The target is a surface-adhesin protein E-like domain-containing protein from Chitinivorax. Its binding site is a patch of β-strands and neighboring loops, approached here by a 90-residue minibinder with three helices.

Target sequence: MKKYLFWLGLLAGVAQAAEWQALRLNDPNLHSIDQSRILIDGTVLTYWRKVVFSSPQVVRQGQAASGLFRERLDCTQHSLLTLNWVLFDRLGQPLDQSTGADKEATTIMPDSLADQLEVAMCRLIGQKRQPVTTSRPDTASPAQSPTVEPATPIENERKP

Starting binder: DFDDKLQDIAMKLESVLEAARKLYRKSKNKEDKKAIEAFLDLAEEFQQKIFEYLLSDSDDPKEKEEFLKEIKKDYNEMSEAFEKLKKKIQ

In silico complex, binder last:
Amino acid sequence: MKKYLFWLGLLAGVAQAAEWQALRLNDPNLHSIDQSRILIDGTVLTYWRKVVFSSPQVVRQGQAASGLFRERLDCTQHSLLTLNWVLFDRLGQPLDQSTGADKEATTIMPDSLADQLEVAMCRLIGQKRQPVTTSRPDTASPAQSPTVEPATPIENERKP
Amino acid sequence: DFDDKLQDIAMKLESVLEAARKLYRKSKNKEDKKAIEAFLDLAEEFQQKIFEYLLSDSDDPKEKEEFLKEIKKDYNEMSEAFEKLKKKIQ
Repeated sequence: MKKYLFWLGLLAGVAQAAEWQALRLNDPNLHSIDQSRILIDGTVLTYWRKVVFSSPQVVRQGQAASGLFRERLDCTQHSLLTLNWVLFDRLGQPLDQSTGADKEATTIMPDSLADQLEVAMCRLIGQKRQPVTTSRPDTASPAQSPTVEPATPIENERKP
Repeated sequence: DFDDKLQDIAMKLESVLEAARKLYRKSKNKEDKKAIEAFLDLAEEFQQKIFEYLLSDSDDPKEKEEFLKEIKKDYNEMSEAFEKLKKKIQ
């Protein structure tokens, strides 16, 4: 009993494990978003996107295997702004990180990768099936580092 | 449907990799760290296999089905290996 309370206390309760949902983008890298940390304000979304690089990205500090990007997407202005980012090595240790938000949003070009991202993400505004966006802090980093969770076997993917 | 299933496996694999990375960072024993790193090496080879397939231009439905079966089996074996590693280190 006390160990379970200890675990709950560390996690600050139930809600903050990341829920990575894959994004189907035409890109060699693996993209996903944390469904548990999407903030919707009108037609503007703020979320965390994880990128697993299909080839390590060589940077000054070493080789990055993945990155985590907090982004603000304006579905009306068709613009994308990077608010924060962190690059990680293969062991999940930070290699490099942003010191502040980008100074200006990038206009999303038709048929670009960002356009695909915009299409996928802006559909969430229309769904409005998850109204609990205002009570969560949106600045908390996803739980990429702090939790050791059991591996879940894939069962033939539950036959359809 | 194939792309959905392959992507789901890729996401579950990344979740296992992240769990292993956390275990590595928490571990204080050099031999445990070495064992975890060896597991990471194998899991990363498996992840690279998925990336290489995604970069290929295969459209053969039979090849896709066979690959998916292989990847599901590989994932389950790797997942079991990770669970054994966790018990051994714990």

The site includes target strand residues A22, L30, K50 and V52, with R24, R90 and L91 in loops. Each round makes swaps in the parent, the best binder so far. Every structure and outcome here reflects a computer prediction of the interface, with nothing measured in a lab.

## Round 1: S15A

Problem: What happens when S15A removes a hydroxyl from helix 1?

Solution: The prediction is essentially unchanged, and the parent stays. The serine has no stable partner on the target, and alanine only grazes target E149.

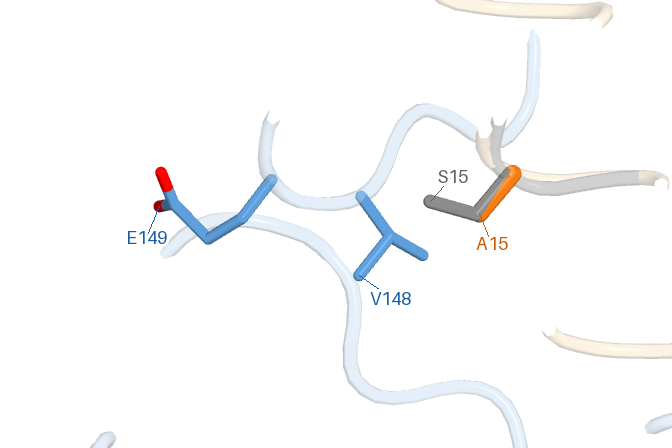
S15A near target V148 and E149, with the old side chain gray, the new one orange and target residues blue. Throughout, dashed lines are the polar contacts of just the one model drawn; some don't hold up in repeat predictions, and the text doesn't count them.

## Round 2: L23H

Problem: How does L23H, a more polar side chain in helix 1, fare?

Solution: It comes out level and is dropped. The binder shifts position, but neither leucine nor histidine holds a contact with the target.

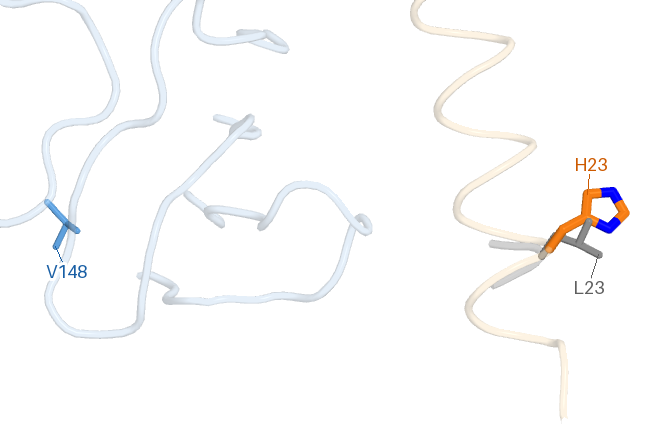
L23H with target V148.

## Round 3: Q7T/S79A

Problem: What follows from Q7T/S79A, which trims side chains in helices 1 and 3?

Solution: The pair is predicted to stabilize the complex and is kept. Binder Q7 lies against target A22 and hydrogen-bonds to the backbone of target L23, whereas threonine just brushes target A22 and R24. Meanwhile, binder A79 meets target A151, and binder L23 meets target V148. This nonpolar packing may outweigh the lost bond, though neither swap is tested alone.

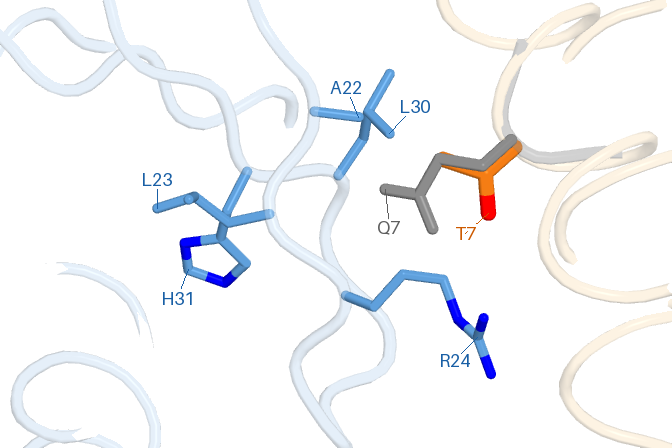
Q7T with target A22, L23, R24, L30 and H31.

## Round 4: D41Y

Problem: D41Y trades an acid in helix 2 for an aromatic ring. What is the effect?

Solution: The result is a large predicted loss, so aspartate stays. It forms a salt bridge with target R90, which tyrosine cannot do. The variant cannot be placed reliably on the target, so blaming charge or bulk is only an inference.

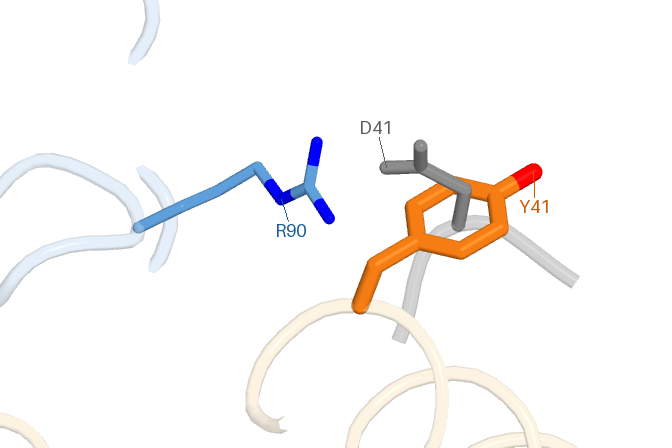
D41Y with target R90.

## Round 5: S15A/L40I

Problem: What does S15A/L40I do, repeating the helix 1 alanine and adding a β-branched residue to helix 2?

Solution: It comes out ahead in the prediction, and both swaps carry forward. The contacts do not explain why. Isoleucine skims target R90 and L91 just as leucine does, while the binder loses contacts with target V148, E149, A151 and T152. S15A was neutral earlier, which hints at L40I, but that was on a different parent.

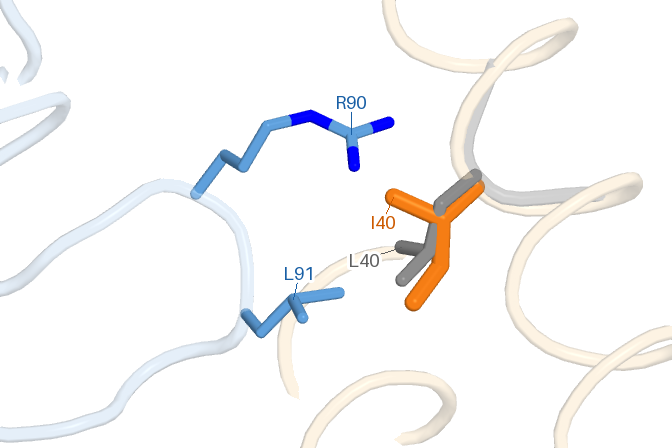
L40I with target R90 and L91.

## Round 6: E44Y

Problem: E44Y replaces a helix 2 glutamate with tyrosine. How does the complex respond?

Solution: The swap is predicted to boost binding and joins the parent. Glutamate's salt bridge with target R90 disappears, but the ring rests against both that arginine and target A65. Aromatic rings pair well with arginine's flat charged group, which may compensate. The binder also shifts, and its D8 gains a salt bridge with target R24 while its M11 and R25 lose some contacts.

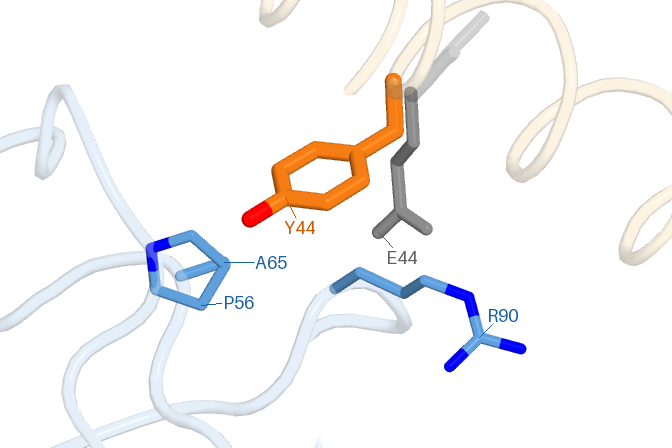
E44Y with target P56, A65 and R90, the old binder overlaid on the new pose.

## Round 7: I40Y

Problem: What does I40Y, another tyrosine one turn away, bring?

Solution: It is computed to be strongly unfavorable, and isoleucine remains. Tyrosine still touches target L91 and adds a hydrogen bond to the backbone of target R90. However, the binder moves: its R21 loses a bond to that same backbone, and its Y24 leaves target L91. The larger ring probably disrupts how its neighbors fit around this loop.

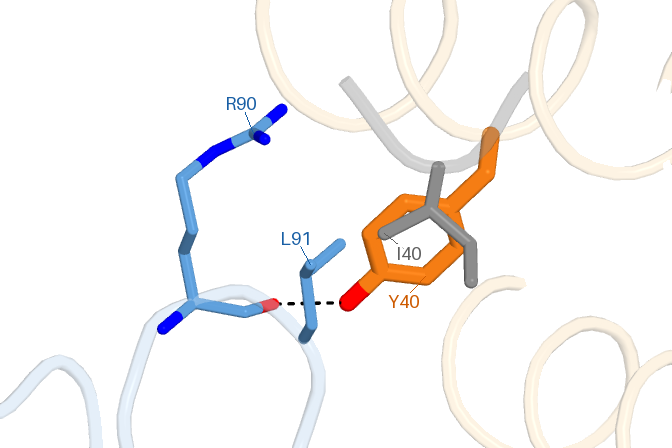
I40Y with target R90 and L91.

## Round 8: V16S/Y75F

Problem: V16S/Y75F adds a hydroxyl in helix 1 and removes one in helix 3. Does it matter?

Solution: The computed effect is negligible, so the parent stands. Neither position engages the target steadily, before or after.

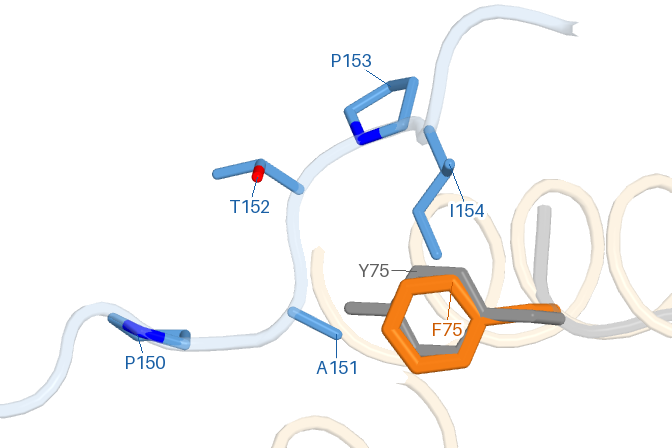
Y75F with target P150 through I154.

## Round 9: K72M

Problem: What comes of removing a positive charge from helix 3 with K72M?

Solution: Predicted binding holds steady, and the swap is set aside. Like lysine, methionine finds no lasting target partner here.

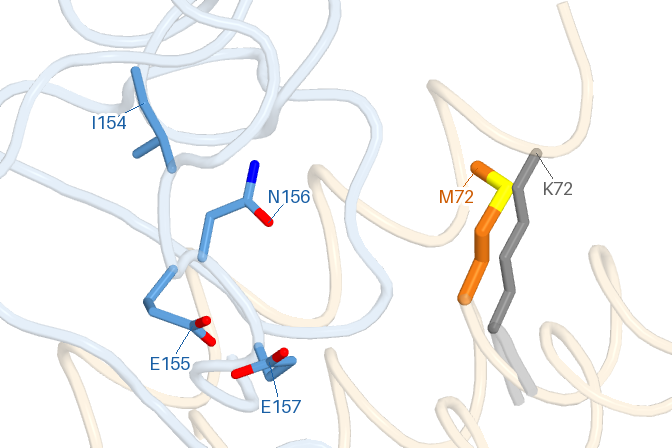
K72M with target I154, E155, N156 and E157.

## Round 10: K12I/V16I

Problem: How does K12I/V16I, which makes helix 1 more hydrophobic, compare?

Solution: It ties with the parent in the prediction and is not kept. Although the binder repositions, neither site has a consistent target contact in either design.

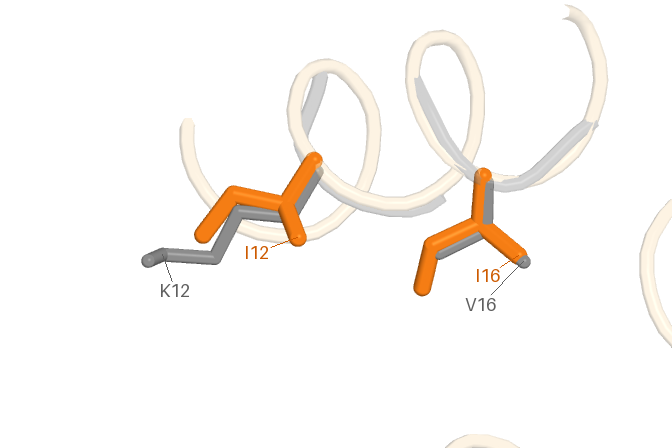
K12I/V16I, the old binder overlaid on the new pose.

## Round 11: D41Q

Problem: What happens when D41Q puts a neutral amide in helix 2?

Solution: There is no clear predicted gain or loss, and aspartate is retained. Glutamine replaces the salt bridge to target R90 with a hydrogen bond and packing. Charge therefore seems dispensable here, suggesting that tyrosine's problem in round 4 is size or shape.

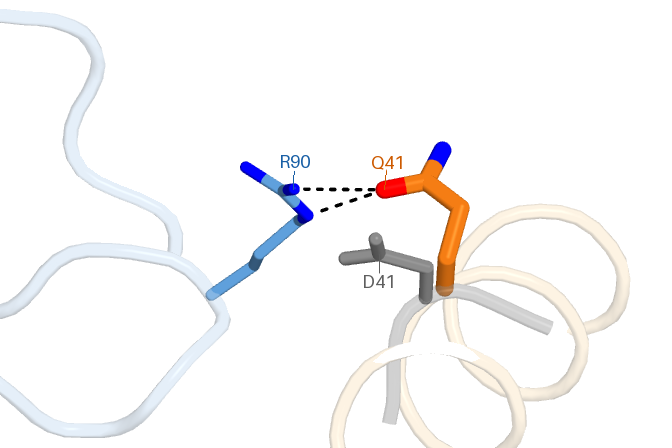
D41Q with target R90.

## Round 12: I9F/A19F

Problem: What do the phenyl rings of I9F/A19F do for helix 1?

Solution: They are computed to be neutral and are left behind. Neither ring settles on the target. The binder shifts, bringing its V16 and F82 against target L11 and its Y75 against target W7, without evident benefit.

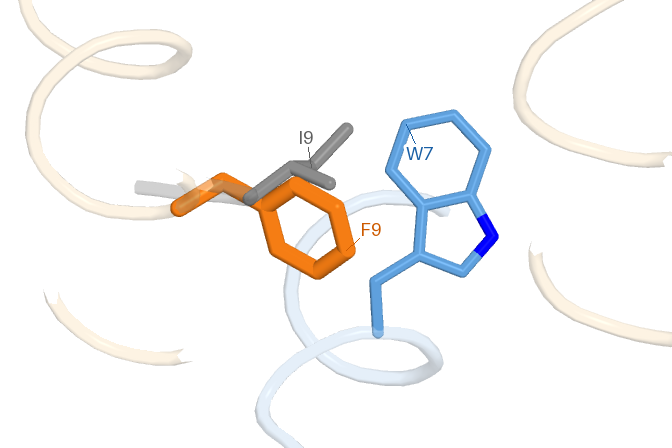
I9F with target W7, the old binder overlaid on the new pose.

## Round 13: K5Q/E37D

Problem: K5Q/E37D removes a charge in helix 1 and shortens an acid in helix 2. What results?

Solution: The pair is predicted to diminish binding and is discarded. Aspartate keeps the salt bridge with target R90 but loses glutamate's packing against target L91. Binder position 5 has no steady target contact either way, yet nearby D8 loses its salt bridge with target R24. Either swap could be responsible.

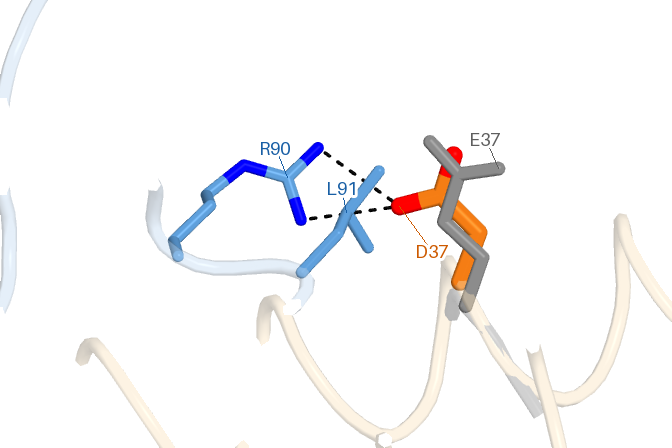
E37D with target R90 and L91.

## Round 14: A19W/N76T

Problem: How does A19W/N76T fare, with a large ring in helix 1 and a threonine in helix 3?

Solution: The prediction shows little difference, leaving the parent in place. Tryptophan reaches target V14 as the binder shifts, while position 76 stays unengaged. As in round 12, contact near the target's N-terminus seems to add little.

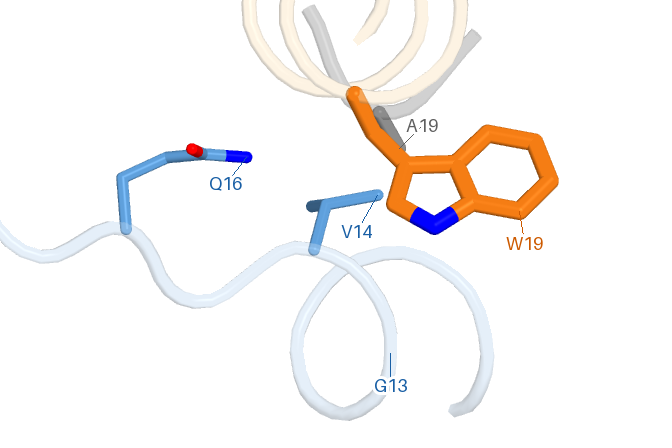
A19W with target G13, V14 and Q16, the old binder overlaid on the new pose.

## Round 15: M11Y/E52S

Problem: What follows from M11Y/E52S, which puts a ring in helix 1 and removes an acid from helix 2?

Solution: This is a predicted gain, and both swaps are kept. Tyrosine preserves methionine's packing with target A22 and L30, extends it to target R24 and H31, and hydrogen-bonds to the backbones of target L23 and H31. A ring tipped with a hydroxyl plausibly suits this mix of nonpolar surface and exposed backbone. Binder position 52 has no steady target partner, but its contribution cannot be separated.

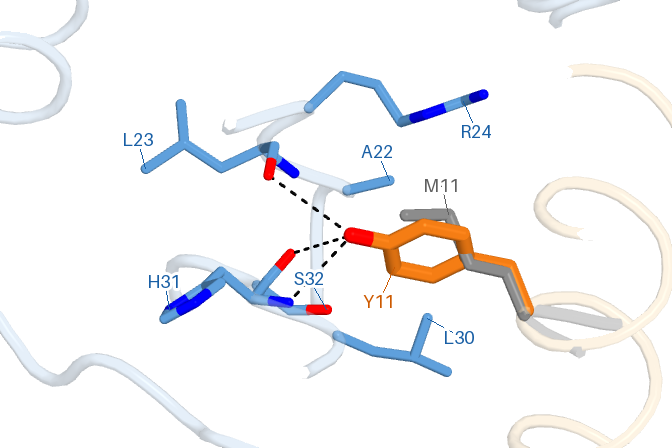
M11Y with target A22, L23, R24, L30, H31 and S32, the old binder overlaid on the new pose.

## What the target wants

The best design is Q7T/M11Y/S15A/L40I/E44Y/E52S/S79A. It comes out far ahead of the start in the prediction, with a confidently modelled interface.

Final binder: DFDDKLTDIAYKLEAVLEAARKLYRKSKNKEDKKAIEAFIDLAYEFQQKIFSYLLSDSDDPKEKEEFLKEIKKDYNEMAEAFEKLKKKIQ

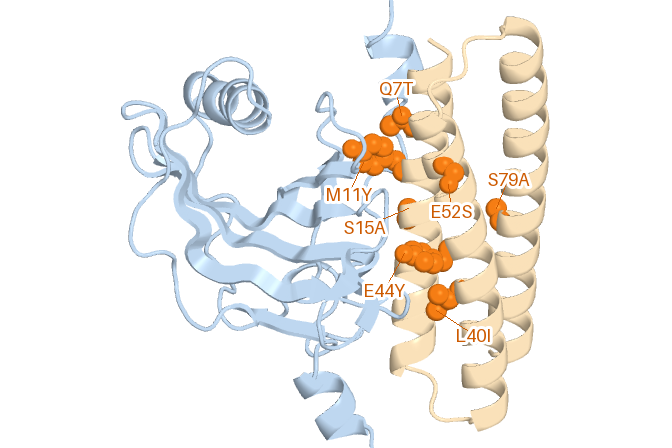
The final complex, with the target pale blue, the binder pale orange and side chains that differ from the start as orange spheres.

Helices 1 and 2 carry the interface. On helix 1, the predictions favor a design with tyrosine at 11, offering both packing and backbone hydrogen bonds. Binder D4 and D8 pair with target R24, and binder E14 and E18 with target K50. Nonpolar binder residues A10, F51 and L55 together cover target P28, L30 and V52. These acids and nonpolar residues are never varied, so their roles rest on modelled contacts alone.

Around target R90 and L91, the predictions favor a binder with glutamate's reach at 37, a compact hydrophobe such as isoleucine at 40, aspartate or glutamine at 41, and tyrosine at 44, while its R21 and Y24 hold the same loop. They argue against tyrosine at 40 or 41 and against K5Q/E37D, and they offer no reward for the extra hydrophobicity tried at binder positions 9, 12, 16, 19 and 72.